Interviewer: What is the target, and where does the binder sit?

Designer: It is the plasmid stabilization system protein ParE, from Methylobacteriaceae. A 94-residue minibinder lies against its N-terminal strand and the helices that follow. All structures here are modelled, and the effects on binding are computed from them, not measured.

Interviewer: The target sequence is: MRLRLTRPAASQLDKVLAYLDRRNPQGARKVQQRLGAAMDLLLHHPFAGSRTARPGIRRLMARPYPYAITYQVAANEIVILGIRHTARRPQP

The starting binder is: MTDEEAAREIARRFRDADRVWVARTPTVVWVWARLAERDERGRVVRPRPVVVVVTPATGEPQVANEDPDELAERFAREVLEVLREAGWVAPPAQ

This is the structural model for those sequences.
Amino acid sequence: MRLRLTRPAASQLDKVLAYLDRRNPQGARKVQQRLGAAMDLLLHHPFAGSRTARPGIRRLMARPYPYAITYQVAANEIVILGIRHTARRPQP
Amino acid sequence: MTDEEAAREIARRFRDADRVWVARTPTVVWVWARLAERDERGRVVRPRPVVVVVTPATGEPQVANEDPDELAERFAREVLEVLREAGWVAPPAQ
Repeated sequence: MRLRLTRPAASQLDKVLAYLDRRNPQGARKVQQRLGAAMDLLLHHPFAGSRTARPGIRRLMARPYPYAITYQVAANEIVILGIRHTARRPQP
Repeated sequence: MTDEEAAREIARRFRDADRVWVARTPTVVWVWARLAERDERGRVVRPRPVVVVVTPATGEPQVANEDPDELAERFAREVLEVLREAGWVAPPAQ
């Protein structure tokens, strides 16, 4: 099982970490480590993420941090489609 | 050697990348950076992210980005050299 990042996913990852590094370098490293562990989890458990409204696309939360990884499972490959901040809270 | 020390060593040895981060997991080492070639005036041209995944058990580096260019592949080889010197990956197969 291999992992691949789409061009948009790689760009989103870079933006997330660059933003955090400017504001909190130690926090940025911890988030990076958690994202790496989340991607490692997907290599062993490709279906660990929840289904989304889009067919074939799943989402894994990088708890405790407010970031989500969207991805799909191909034959021998995890394709990372996006890495995005999940700070949107439903408003009453 | 810590993940941060590994990141600093990679950055020291590969001048065409910056913002190097390392995340070591039980099964792989993640190395993320910005490729940052400089022109003759020292300006960064075409900065772009790179993600390298190294499998410690095999020592095989993979550029996870789609369609990696030559610079990304050279970065991956330097990453492997640093991790190998640190004892984080298996020696090359014979």

What do the binder substitutions V28N and W32F do?

Designer: Val28 grazes target Asp40 and Leu43, while Trp32 rests against target Leu13, Leu17, Gln32, Leu35 and Gly36. The pair is predicted to boost binding and becomes the incumbent, the design to build on. Asn28 hydrogen-bonds to Asp40, and Phe32 meets target Leu17, Gln32 and Met39. Either the polar bond or the smaller ring could be responsible.

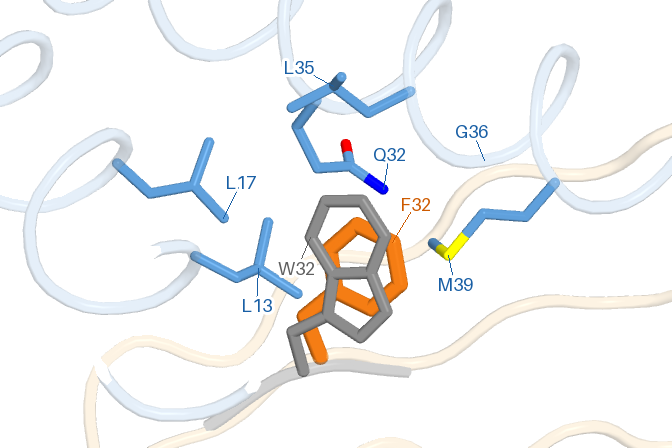
W32F near target Leu17, Gln32 and Met39, with the old side chain gray, the new one orange and target residues blue. Throughout, dashed lines are the polar contacts of just the one model drawn; the description keeps to bonds found in a majority of the models.

Interviewer: What about V22S, F32W and Q62W?

Designer: Val22 brushes target Gln32, Phe32 occupies the patch just described, and Gln62 hydrogen-bonds to the target's Leu3 backbone. This variant scores below the incumbent. Ser22 makes little contact, Trp32 regains its earlier neighbors, and Trp62 lies against target Arg2 and Leu3 without the bond. Added bulk may fit less well.

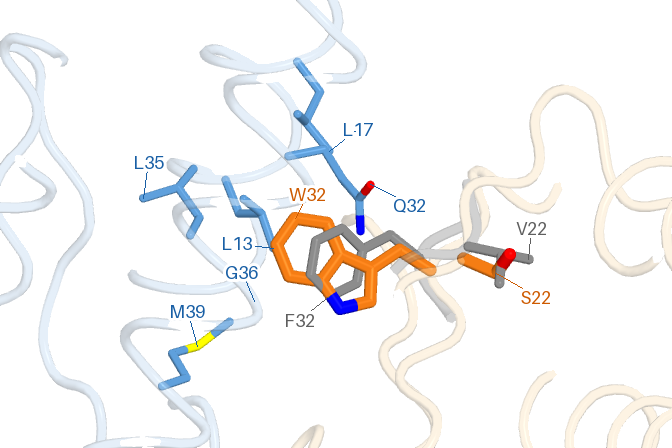
F32W and V22S near target Leu13, Leu17 and Gln32.

Interviewer: And W21R?

Designer: Trp21, on the binder's first strand, touches target Asp21, Ala28, Arg29 and Gln32. Predicted binding is stronger, so W21R is kept. Arg21 reaches target Leu17 and Gln32 and forms a salt bridge with Asp21, while binder Val22 and Arg24 gain backbone hydrogen bonds to target Gln32 and Gln33. Charge pairing probably helps seat the strand.

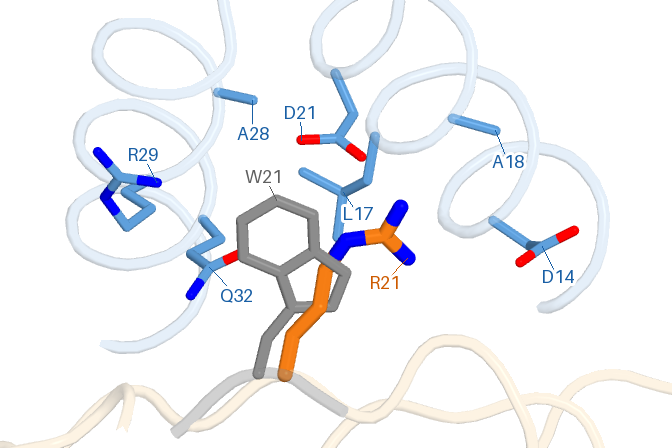
W21R near target Leu17, Asp21 and Gln32.

Interviewer: How does W88F fare?

Designer: Trp88 sits in a loop without lasting target contact. Predicted binding is unchanged, and ties leave the incumbent in place. Phe88 also stays off the interface.

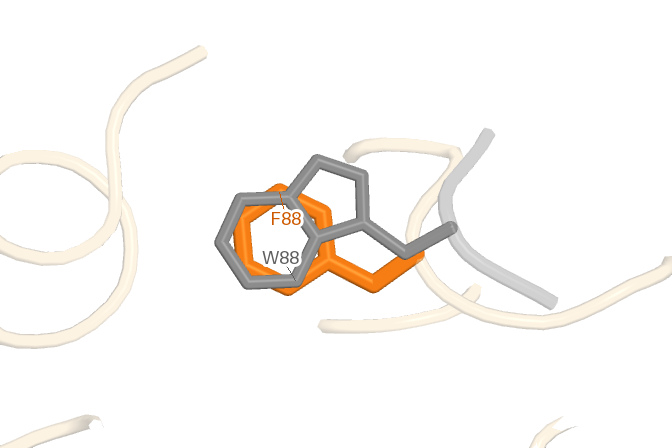
W88F, with no target residue close enough to draw.

Interviewer: And L80A?

Designer: Leu80, in the binder's second helix, has no steady partner on ParE. The variant scores about level. Ala80 has none either, though binder Thr25 now meets target Gly36.

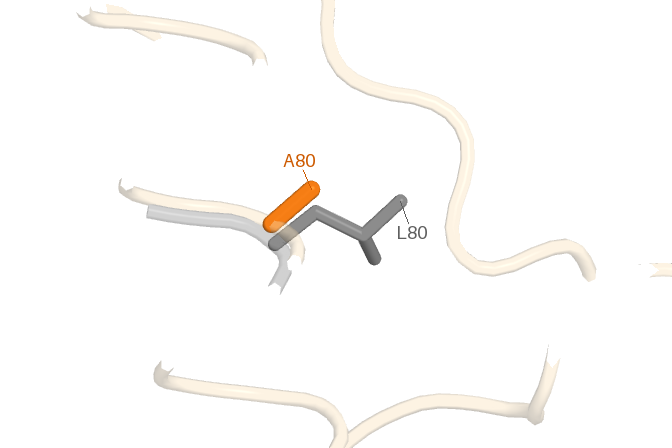
L80A, with no target residue nearby.

Interviewer: What happens with N28L, R34Q and Q62V?

Designer: Asn28 bonds to target Asp40, Arg34 forms a salt bridge with target Asp14, and Gln62 bonds to the target's Leu3 backbone. The combination is predicted to diminish binding. Leu28 only skims Asp40, Gln34 offers Asp14 a neutral hydrogen-bond partner, and Val62 loses contact. Any of these polar losses could contribute.

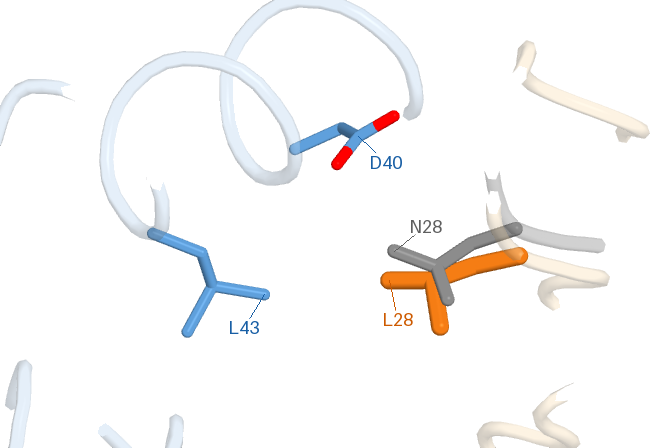
N28L near target Asp40 and Leu43.

Interviewer: And with A23N, T25S and W30M?

Designer: Ala23 touches target Gln33, Thr25 touches target Asp40, and Trp30 spans target Leu3, Gly36, Met39, Asp40 and Leu43. Predicted binding is weaker. Asn23 and Ser25 gain hydrogen bonds, but Met30 loses Leu3, Leu43 and a bond to the Gly36 backbone. Removing the broad indole ring is the likeliest cause, though it is not isolated.

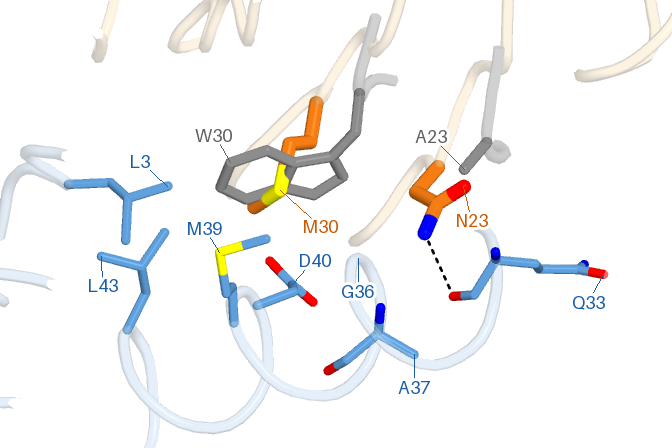
W30M and A23N near target Leu3, Gln33, Gly36 and Met39.

Interviewer: What of V53A with A93P?

Designer: Neither strand residue Val53 nor loop residue Ala93 steadily touches ParE. The prediction hardly moves, and their replacements also lack contacts.

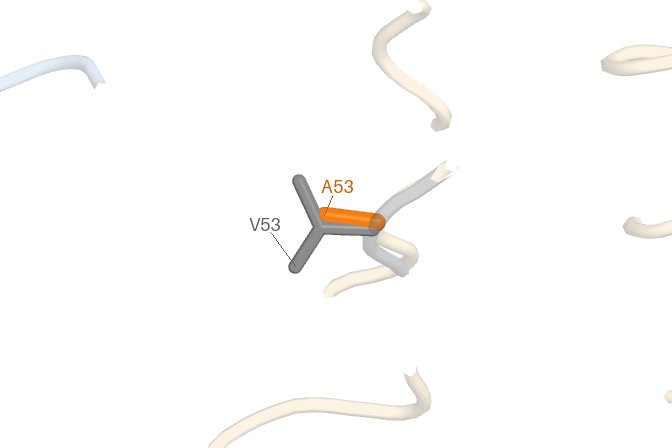
V53A, with no target residue in range.

Interviewer: R19K and E66D?

Designer: Arg19 grazes target Ala18. Glu66, in a loop, forms salt bridges with target Arg4 and Arg7 and pairs backbones with target Leu5. The variant roughly ties. Lys19 makes no steady contact, and the shorter Asp66 loses Arg7 but keeps Arg4 and Leu5, which may suffice.

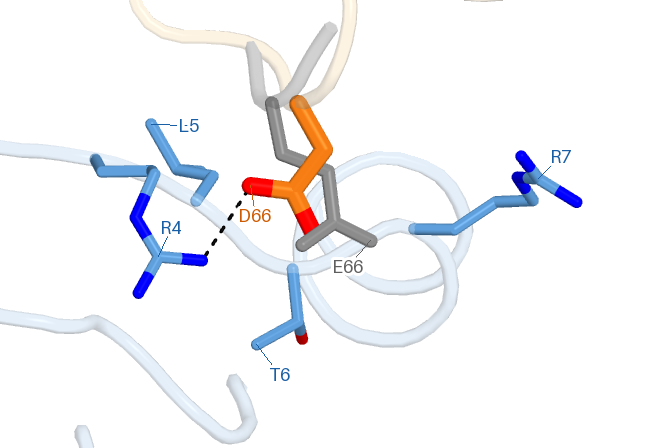
E66D near target Arg4, Leu5 and Arg7.

Interviewer: How about T27V, R34A and Q62S?

Designer: Thr27 bonds to target Asp40 and touches target His44, while Arg34 and Gln62 engage target Asp14 and Leu3. Predicted binding is similar. Val27 keeps its neighbors without the bond, and Ala34 and Ser62 largely disengage. Binder Arg19 takes over the Asp14 salt bridge, perhaps compensating.

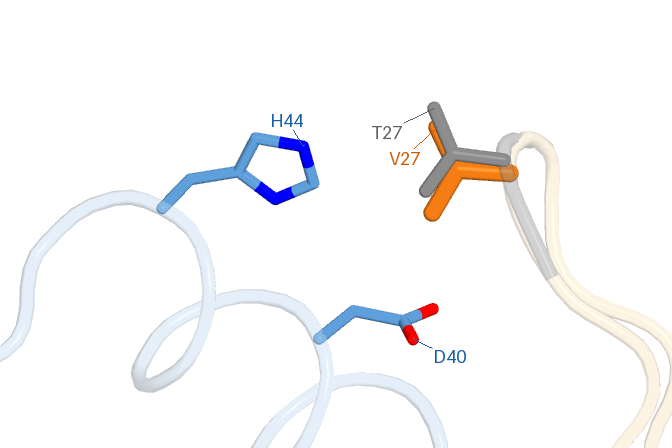
T27V near target Asp40 and His44.

Interviewer: And R21Y with E66S?

Designer: Arg21 pairs with target Asp21, and Glu66 with target Arg4 and Arg7. This scores below the incumbent. Tyr21 hydrogen-bonds to Asp21 and Ser66 to Arg4, but their salt bridges are gone, as is binder Val22's backbone bond. Lost charge pairing is a plausible cause.

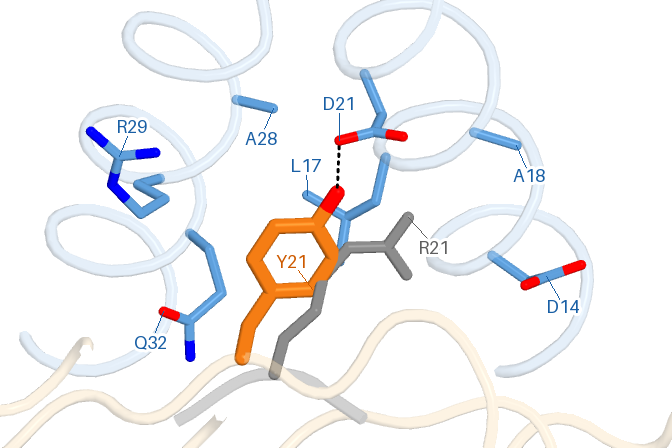
R21Y near target Leu17, Asp21 and Arg29.

Interviewer: What do N28H, V51L and E66Q give?

Designer: Asn28 bonds to target Asp40, Val51 touches target Leu5, and Glu66 engages target Arg4 through Arg7. Predicted binding holds steady. His28 keeps the bond, Leu51 adds target Met39, and Gln66 retains only its backbone pairing. Even binder Arg21's salt bridge disappears, so either these bridges are dispensable or the added packing offsets them.

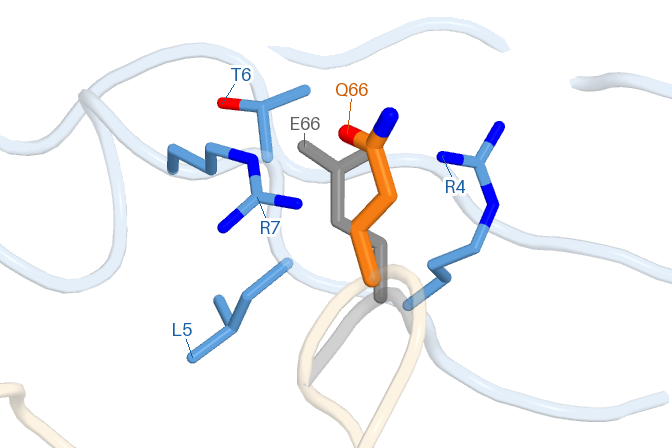
E66Q near target Arg4, Leu5 and Arg7.

Interviewer: T27Y and R34K?

Designer: Thr27 meets target Asp40 and His44, and Arg34 pairs with target Asp14. The variant scores alongside the incumbent. Tyr27 rests against the same residues and Lys34 preserves the salt bridge, so both seem adequate replacements.

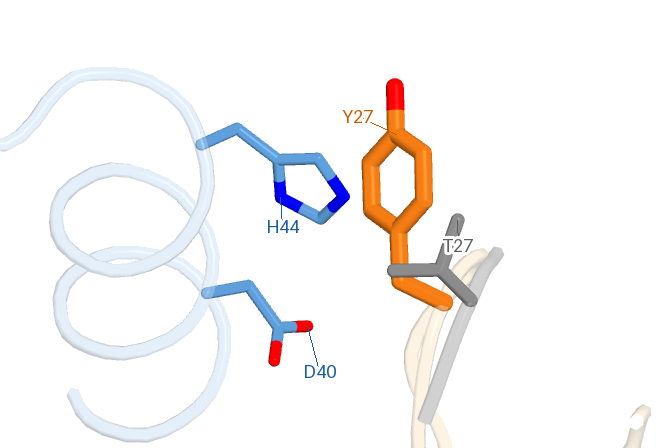
T27Y near target Asp40 and His44.

Interviewer: What about V45R?

Designer: Val45, on the binder's third strand, has no lasting target contact. Predicted binding stays about the same, and Arg45 finds no partner either.

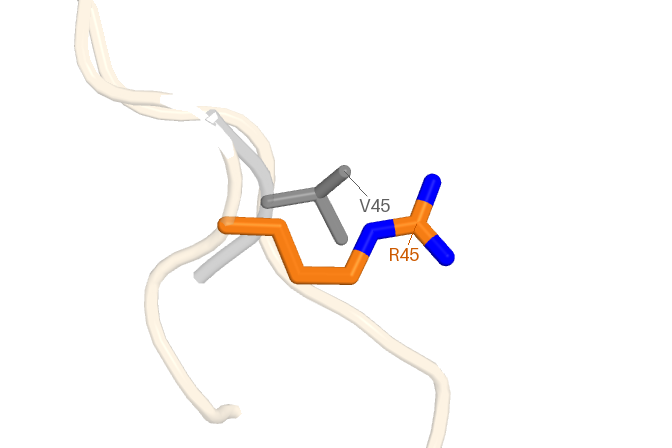
V45R, with no target residue nearby.

Interviewer: And V45R with P47L and P56R?

Designer: Like Val45, strand residue Pro47 and loop residue Pro56 lie off the interface. The variant scores above the incumbent and replaces it. No new side chain steadily touches ParE, so contacts don't explain the gain. Since V45R alone was neutral, the proline replacements or the combination presumably matter.

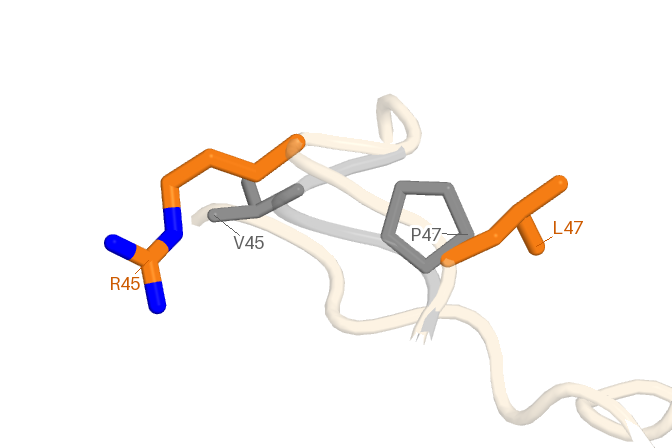
V45R and P47L, with no target residue in range.

Interviewer: How do R21W and T25D fare?

Designer: Arg21 contacts target Leu17, Asp21 and Gln32, and Thr25 hydrogen-bonds to target Asp40. Predicted binding is far weaker. The binder shifts, Trp21 lands on target Gln33 and Gly36, and binder Glu4 loses its salt bridge to target Arg29. Asp25 sits near the likewise negative Asp40, so repulsion probably compounds the loss of Arg21.

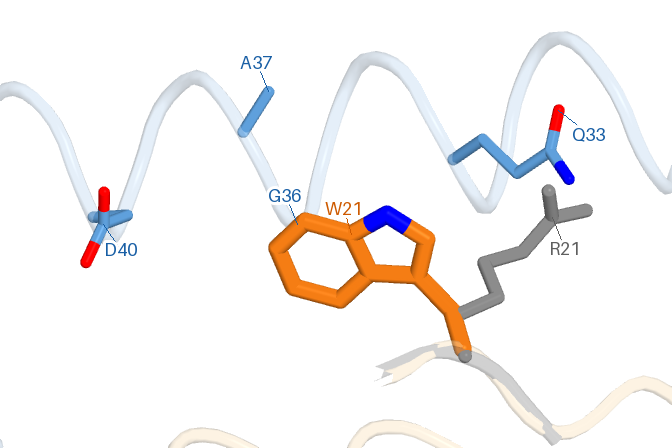
R21W near target Gln33 and Gly36, with the old binder laid onto the new pose.

Interviewer: And Q62R?

Designer: Gln62 bonds to the target's Leu3 backbone. The prediction is essentially unchanged. Arg62 lies against target Arg2, where added contact may balance the like charges.

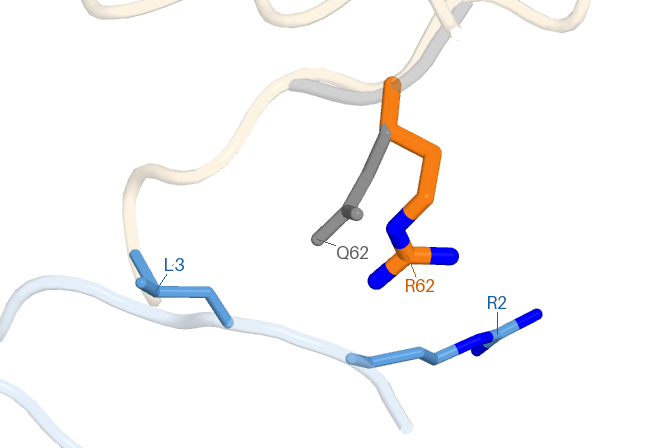
Q62R near target Arg2 and Leu3.

Interviewer: What of T25G and A93R?

Designer: Thr25 bonds to target Asp40, while Ala93 has no steady contact. The variant scores about even. Gly25 scarcely reaches the target, Arg93 stays clear, and binder Thr27 loses its Asp40 bond, suggesting these loop bonds are optional.

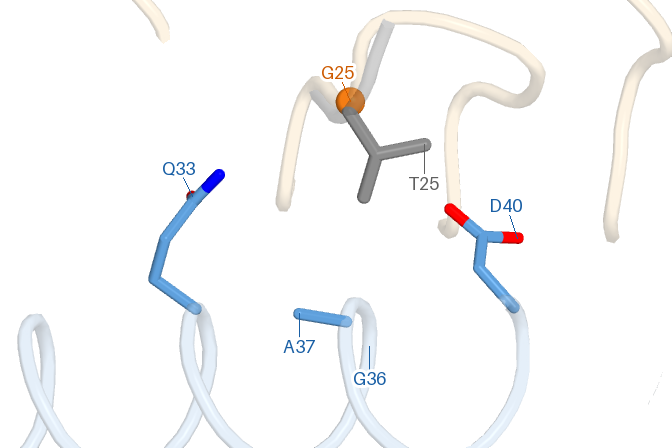
T25G near target Gln33 and Asp40.

Interviewer: And N28R?

Designer: Asn28 hydrogen-bonds to target Asp40. Predicted binding is much the same. Arg28 forms a salt bridge there, touches target Leu43 and bonds to target His44. The cost of ordering a long side chain may cancel those gains.

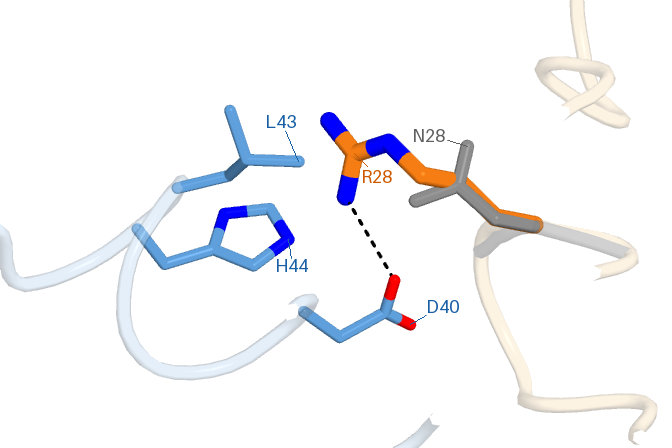
N28R near target Asp40, Leu43 and His44.

Interviewer: Which design comes out best?

Designer: The one carrying W21R, V28N, W32F, V45R, P47L and P56R. It scores far above the start, with a confidently predicted interface.

Its sequence is: MTDEEAAREIARRFRDADRVRVARTPTNVWVFARLAERDERGRVRRLRPVVVVVTRATGEPQVANEDPDELAERFAREVLEVLREAGWVAPPAQ

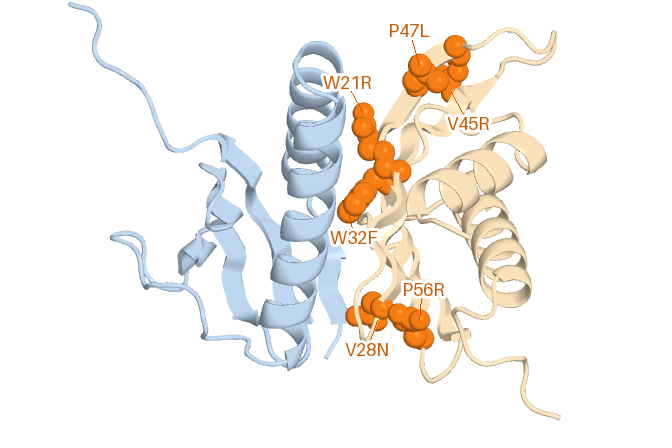
The final complex, with the target pale blue, the binder pale orange and side chains that differ from the start as orange spheres.

Interviewer: So what does ParE want from a binder?

Designer: The predictions favor an aromatic center with polar partners around it. Binder Trp30 covers target Leu3, Gly36, Met39 and Leu43, and Phe32 meets target Leu13, Leu17 and Met39, though neither was varied alone. At binder position 21, arginine facing target Asp21 beats tryptophan in a direct comparison. Position 28 appears to suit a hydrogen-bond donor for target Asp40, whether asparagine, histidine or arginine.

Along the target's strand, binder Ala64 and Glu66 pair backbones with Leu5, and the charge at 66 seems negotiable. Binder positions 27, 34 and 62 accept several side chains, and changes outside the interface can matter too. The predictions argue against an acid near target Asp40, leucine at binder position 28 and giving up Trp30, although each of those warnings comes from a variant with several substitutions.